Q: The target is a GTP cyclohydrolase from Bacteroidota, possibly just one domain of it: MAFIFPKTLEECFKQIDGFWHDSIKVKVKQWTEDEFSGKAHHGFGMWLRNNWQLWGGSRLSKYFNNLGIFHPDDMSGIILDSYHRYLTGKEIKLEEQINFYQEYWRNANEQNKKK

The starting binder is a nanobody: QVQLVETGGGSVQAGDSLTLSCAASERISSIIVLGWYRQVPGKEREPVAALAVRTDRTNYADSVEGRFTISRDNAKNTMYLRMSSLKPEDTAVYYCAALVFNEDIFAYEYWGQGTQVTVSS

Predicted complex (target, then binder):
């Protein structure tokens, strides 16, 4: 059976669920969202950025591009935060996450120009 | 720390089969994804096969699908790449890799040192 690469955020959750043993999920649930995403950024997050793009992940990057997210670090950040919310039974609030990153970059650029 | 050691490389003729082994220094139950990669000199390392350890789901590069099979033996802490119908373009250094759970940085990818496979026409 072929390894299915995700095309949407919901498919990302199902794939991550298939990767992790329950003991890992138990540990991750004990962390806050910020603790999990911070710990995972350079490890699991890096793996997601590289391998889901290499094996058909271009459809996943198009999914995020259509939502207005263009930086791979922001894409993996949304996946990691959203997965933690999914695992802990919280609302994903995807549009709020997207707006945060878009506003962050706009605000950072405007602040630098006003100086 | 996870150490990975590839064995089983060598020189064969086109059409032959070869099985690579990758022994892990620790139990593979902490491994999330097992993988084989290859690199031809002057080119980027490319994925060949991957196995999600929890589900045993596999994925293959288009160029090797139907010819190569990734598998594992938990009792021996060993992953395999069975390569059949080998072609000269399969000539490369083959690396095994493991994405391993780590409580401090969540996960990290470890790599073997590589084993040469040479396929003569």

Where do they meet?

A: On a largely helical target surface rich in aromatic residues, including F19, W20, F44 and W47. The binder's CDR1 lies against F19 and I24, CDR2 reaches the target's N-terminus and D17 to H21, and CDR3 covers the patch from W20 to W47. Numbering is sequential along each chain, without an antibody scheme. All structures and outcomes here are computed, not measured.

Q: Is the CDR3 mutant L99F predicted to bind more tightly or more loosely than the starting design?

A: More loosely. Leucine packs against the target's F44 and W47, whereas phenylalanine yields no reliable pose. A rigid ring may fit poorly against those aromatics.

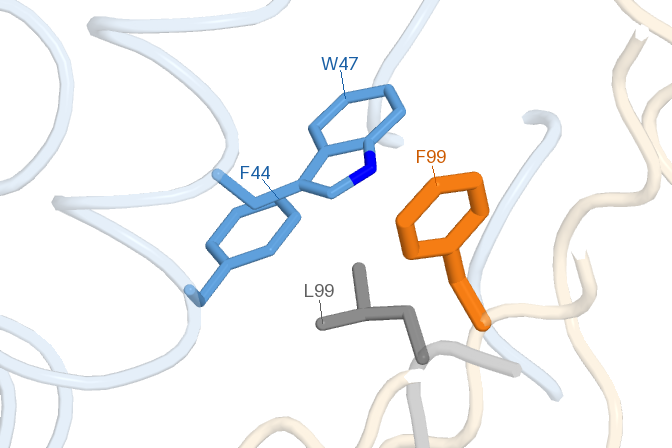
L99F beside target F44 and W47, with the old side chain gray, the new one orange and target residues blue. Each close-up shows one of several predicted models, with close polar atoms joined by dashes; the description keeps to bonds found in a majority of the models.

Q: Does L99Y improve predicted affinity?

A: No, it drops. Leucine's packing on the target's F44 and W47 again gives way to an uncertain pose. Adding a hydroxyl presumably leaves the ring's shape problem unsolved.

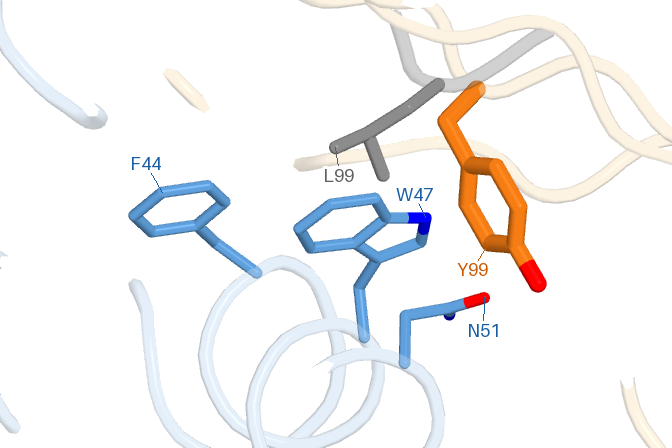
L99Y with target F44, W47 and N51.

Q: Would T58V, in CDR2, be expected to raise or lower binding?

A: Neither, most likely. Threonine hydrogen-bonds to the backbone of target M1 and pairs backbone to backbone with F3, while valine only grazes F3. Those bonds seem dispensable here.

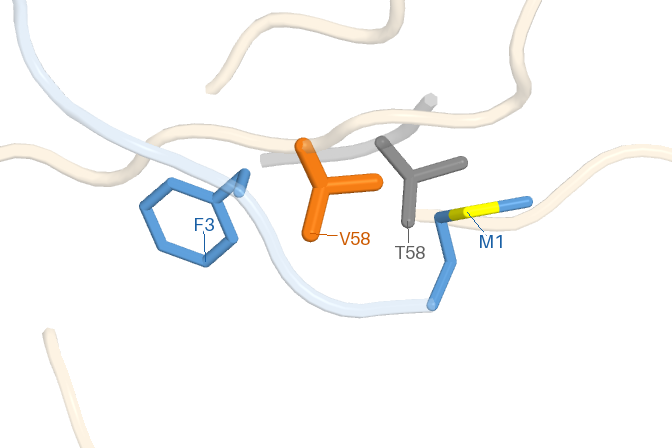
T58V with target M1 and F3.

Q: Can the CDR3 mutant E103S out-bind the running best?

A: No, it is predicted to fall short, and its placement is uncertain. Glutamate's hydrogen bond to target K39 uses the binder's backbone, which serine also has, so that contact doesn't explain the loss.

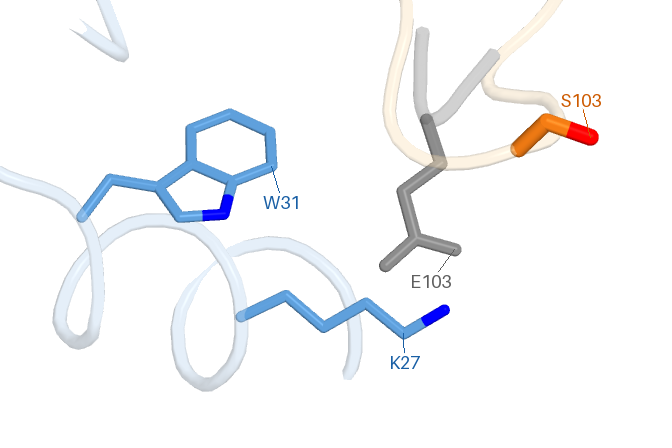
E103S with target K27 and W31.

Q: Is F106V, also in CDR3, a stronger or weaker binder in the model?

A: A weaker one. Phenylalanine sits in a pocket formed by the target's W20, I24, V28, W31, F36, K39, A40 and F44. Valine gives no dependable pose and is probably too short to fill it.

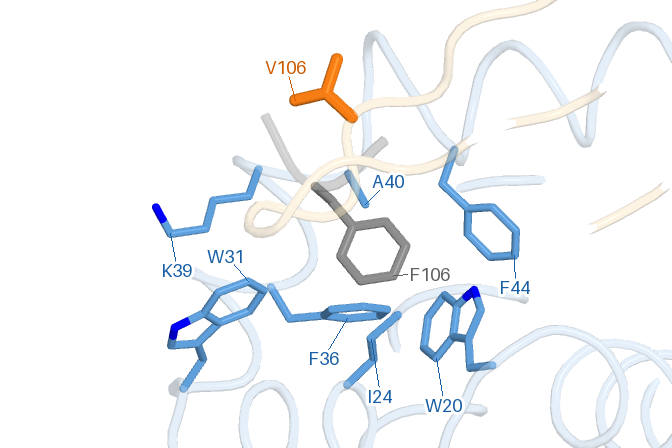
F106V among target W20, I24, W31, F36, K39, A40 and F44.

Q: Does E103K bind more tightly or more loosely?

A: More loosely, by prediction. The pose with a backbone bond to target K39 gives way to an unsettled one. Since serine also loses, glutamate's negative charge may matter near the target's lysines, though no salt bridge shows it.

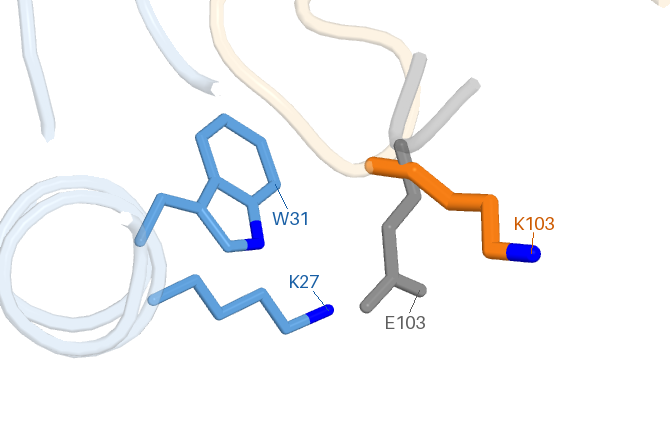
E103K laid onto the earlier design's pose, with target K27 and W31.

Q: Does R54K, in CDR2, improve affinity?

A: No, computed affinity is steady. Both residues hydrogen-bond to the backbone of target D17 and W20, and both sit near the like-charged K25. Lysine gives up packing on F19 and H21 but gains a salt bridge with D22, perhaps an even trade. The starting design remains the running best.

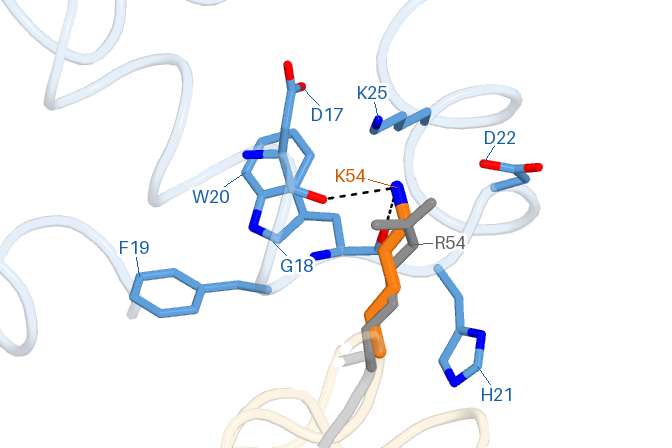
R54K with target D17 through D22 and K25.

Q: Should I32V, in CDR1, raise or lower binding?

A: Lower it, the prediction says. Isoleucine packs on the target's F19 and I24, but valine has no trustworthy pose. It may shed contact while offering nothing in exchange.

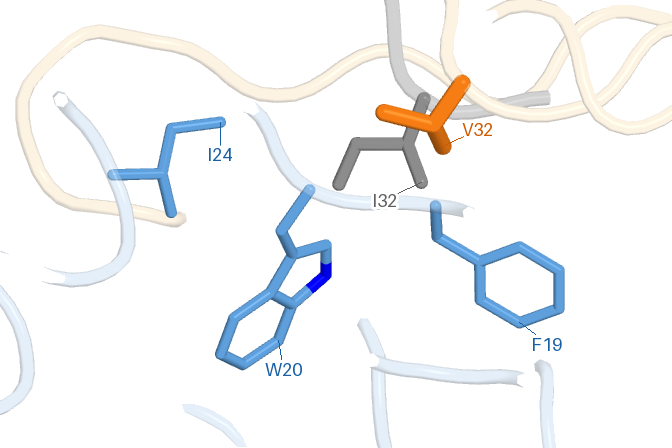
I32V with target F19, W20 and I24.

Q: Can the CDR3 mutant I105Q out-bind the running best?

A: Yes, it is predicted to, and the mutation is carried forward. Isoleucine only brushes the target's K39, A40 and G43, and glutamine brushes K39 and A40. Binder F101 gains packing on target W20. A polar side chain may suit this lightly engaged spot, although its own contacts explain little.

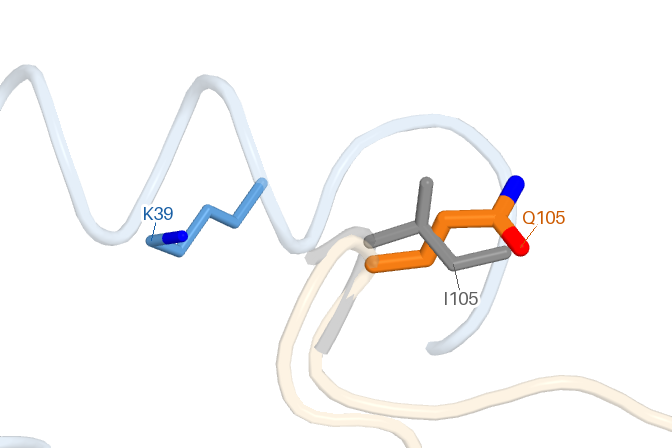
I105Q beside target K39.

Q: With Q105 in place, is F106L stronger or weaker?

A: Stronger in the model, and it becomes the running best. Leucine keeps the target's W20, F36, A40 and F44 while releasing I24, V28 and W31. Elsewhere, binder P47 gains packing on target F5, binder N59 gains it on I4, and binder T58 pairs with the F3 backbone. Binder E103 loses its bond to K39. Leucine may reach deeper than valine while letting the binder settle better than phenylalanine does.

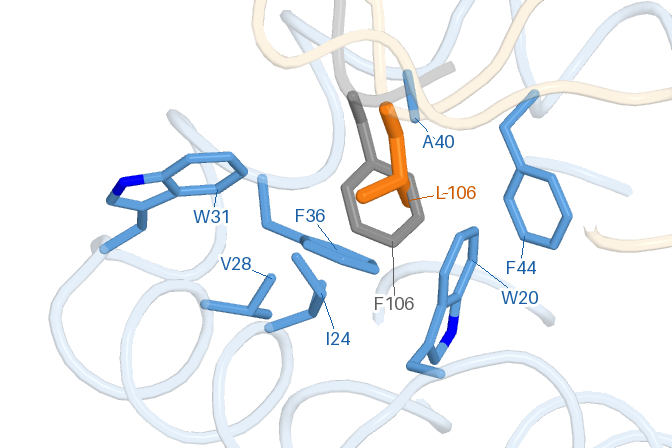
F106L among target W20, I24, V28, W31, F36, A40 and F44.

Q: Does L99R bind more tightly or more loosely than this running best?

A: Far more loosely, as modelled, and no convincing pose emerges. Arginine brings a charge to where leucine packs against the target's F44 and W47, and burying it would probably be costly.

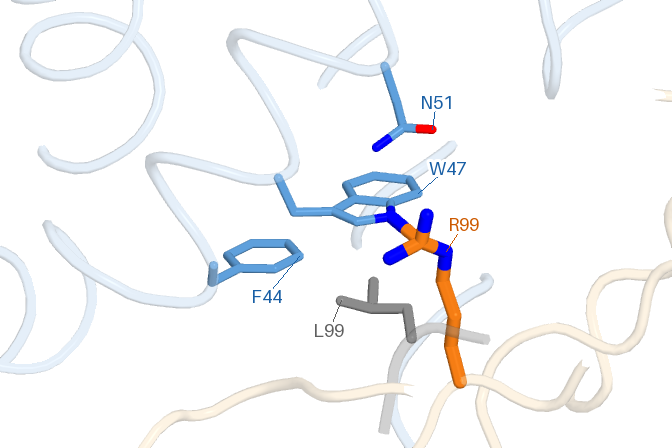
L99R with target F44, W47 and N51.

Q: Does L99G improve affinity?

A: No, predicted affinity drops sharply, and the pose is unresolved. Glycine has no side chain to lay against the target's F44 and W47, and it may loosen the loop. Together, the mutants here suggest a need for a medium-sized aliphatic residue.

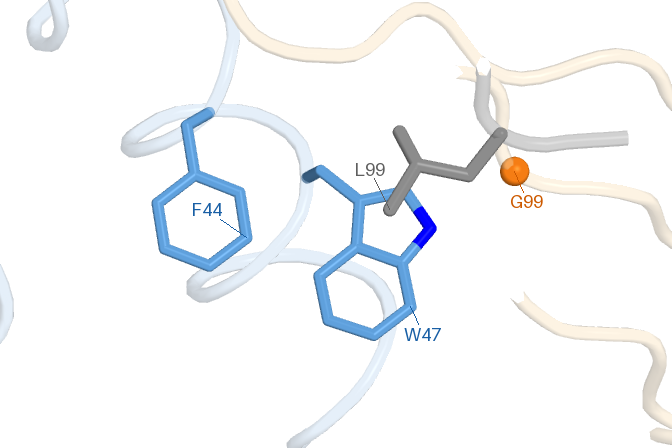
L99G with target F44 and W47.

Q: Would N59K, in CDR2, raise or lower binding?

A: It is expected to lower it. Asparagine packs on the target's I4 and F5 and hydrogen-bonds to Q15. Lysine lies against F3 and W55 instead, and the binder's framework residue P47 loses its packing on target F5, N51 and Q53. The longer, charged chain may displace this side of the interface.

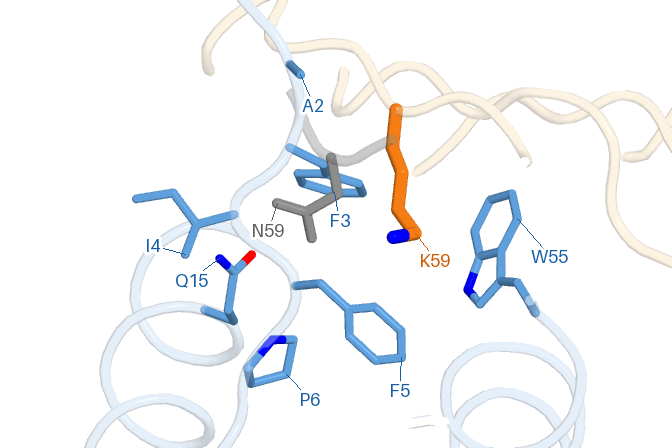
N59K with target A2 through P6, Q15 and W55.

Q: Can F101Y, in CDR3, out-bind the running best?

A: Yes, according to the prediction, so it joins Q105 and L106. Both rings pack on the target's W20 and I24, and binder E103 gains packing on target W31. The hydroxyl shows no hydrogen bond to the target, so the benefit may come from a subtle shift of the loop.

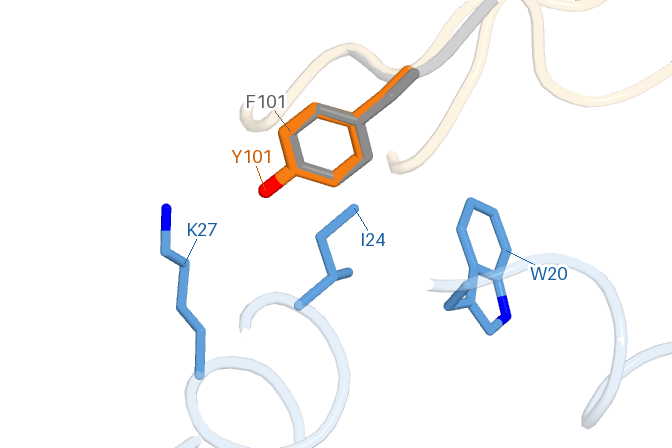
F101Y with target W20, I24 and K27.

Q: Is Y101L stronger or weaker than that?

A: Much weaker, in the computed comparison. Leucine still touches the target's W20 and I24, but the rest of the binder's CDR3 suffers: E103 leaves target W31, Q105 leaves G43, and A107 loses its backbone hydrogen bond with F44. An aromatic ring here appears to brace the loop.

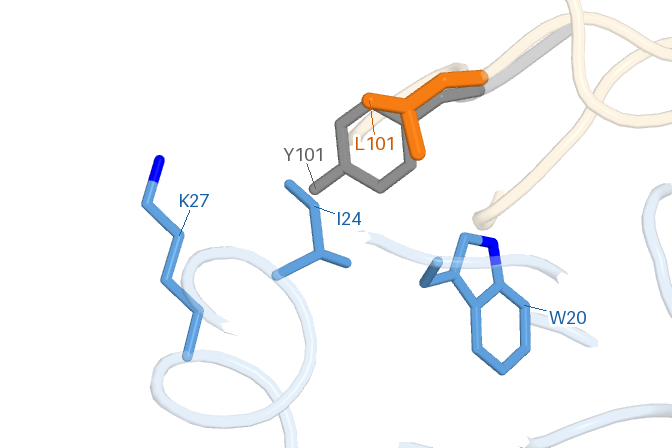
Y101L with target W20, I24 and K27.

Q: Does I32N bind more tightly or more loosely than the running best?

A: More tightly, by prediction, and it is kept. Isoleucine at this stage packs on the target's F19 and W20. Asparagine keeps W20 and hydrogen-bonds to the backbone of F19. Binder E103 regains its bond to target K39, and binder A107 gains packing on W20 as binder R54 loses it. The amide's hydrogen bond, which valine cannot make, plausibly repays the lost hydrophobic contact.

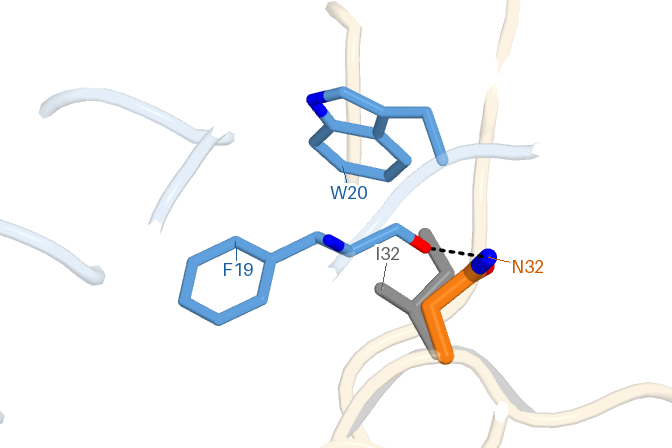
I32N with target F19 and W20.

Q: Which design is best overall?

A: The one combining I32N, F101Y, I105Q and F106L. It is predicted to bind far better than the start, and its interface is modelled with confidence.

Its sequence is: QVQLVETGGGSVQAGDSLTLSCAASERISSINVLGWYRQVPGKEREPVAALAVRTDRTNYADSVEGRFTISRDNAKNTMYLRMSSLKPEDTAVYYCAALVYNEDQLAYEYWGQGTQVTVSS

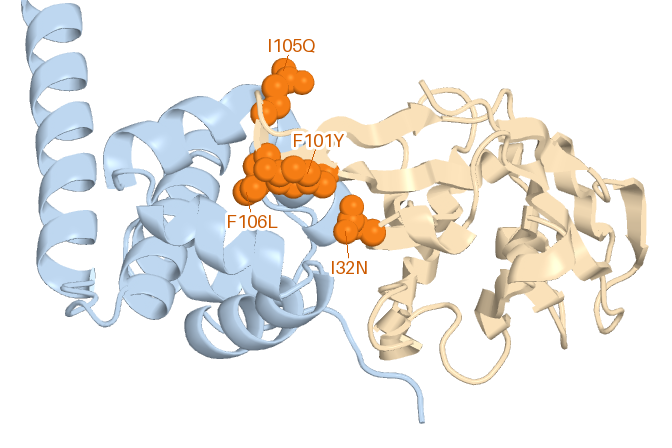
The final complex, with the target pale blue, the binder pale orange and the side chains that differ from the start as orange spheres.

Q: What does this target want from a binder?

A: The predictions favor a CDR3 whose side chains match the shape of the target's hydrophobic patch. That means leucine at binder position 99 against F44 and W47, leucine at 106 against W20, F36, A40 and F44, and an aromatic ring at 101, preferably tyrosine, against W20 and I24.

Around that core they favor polar binder residues: asparagine at 32 to bond with the target's F19 backbone, asparagine at 59 to reach Q15, glutamate at 103 and glutamine at 105. There is some freedom in CDR2, where lysine at 54 and valine at 58 each do about as well as the original in the starting design.

The choices to avoid, on these predictions, are aromatic rings, arginine or glycine at 99, valine at 32 or 106, leucine at 101, serine or lysine at 103, and lysine at 59.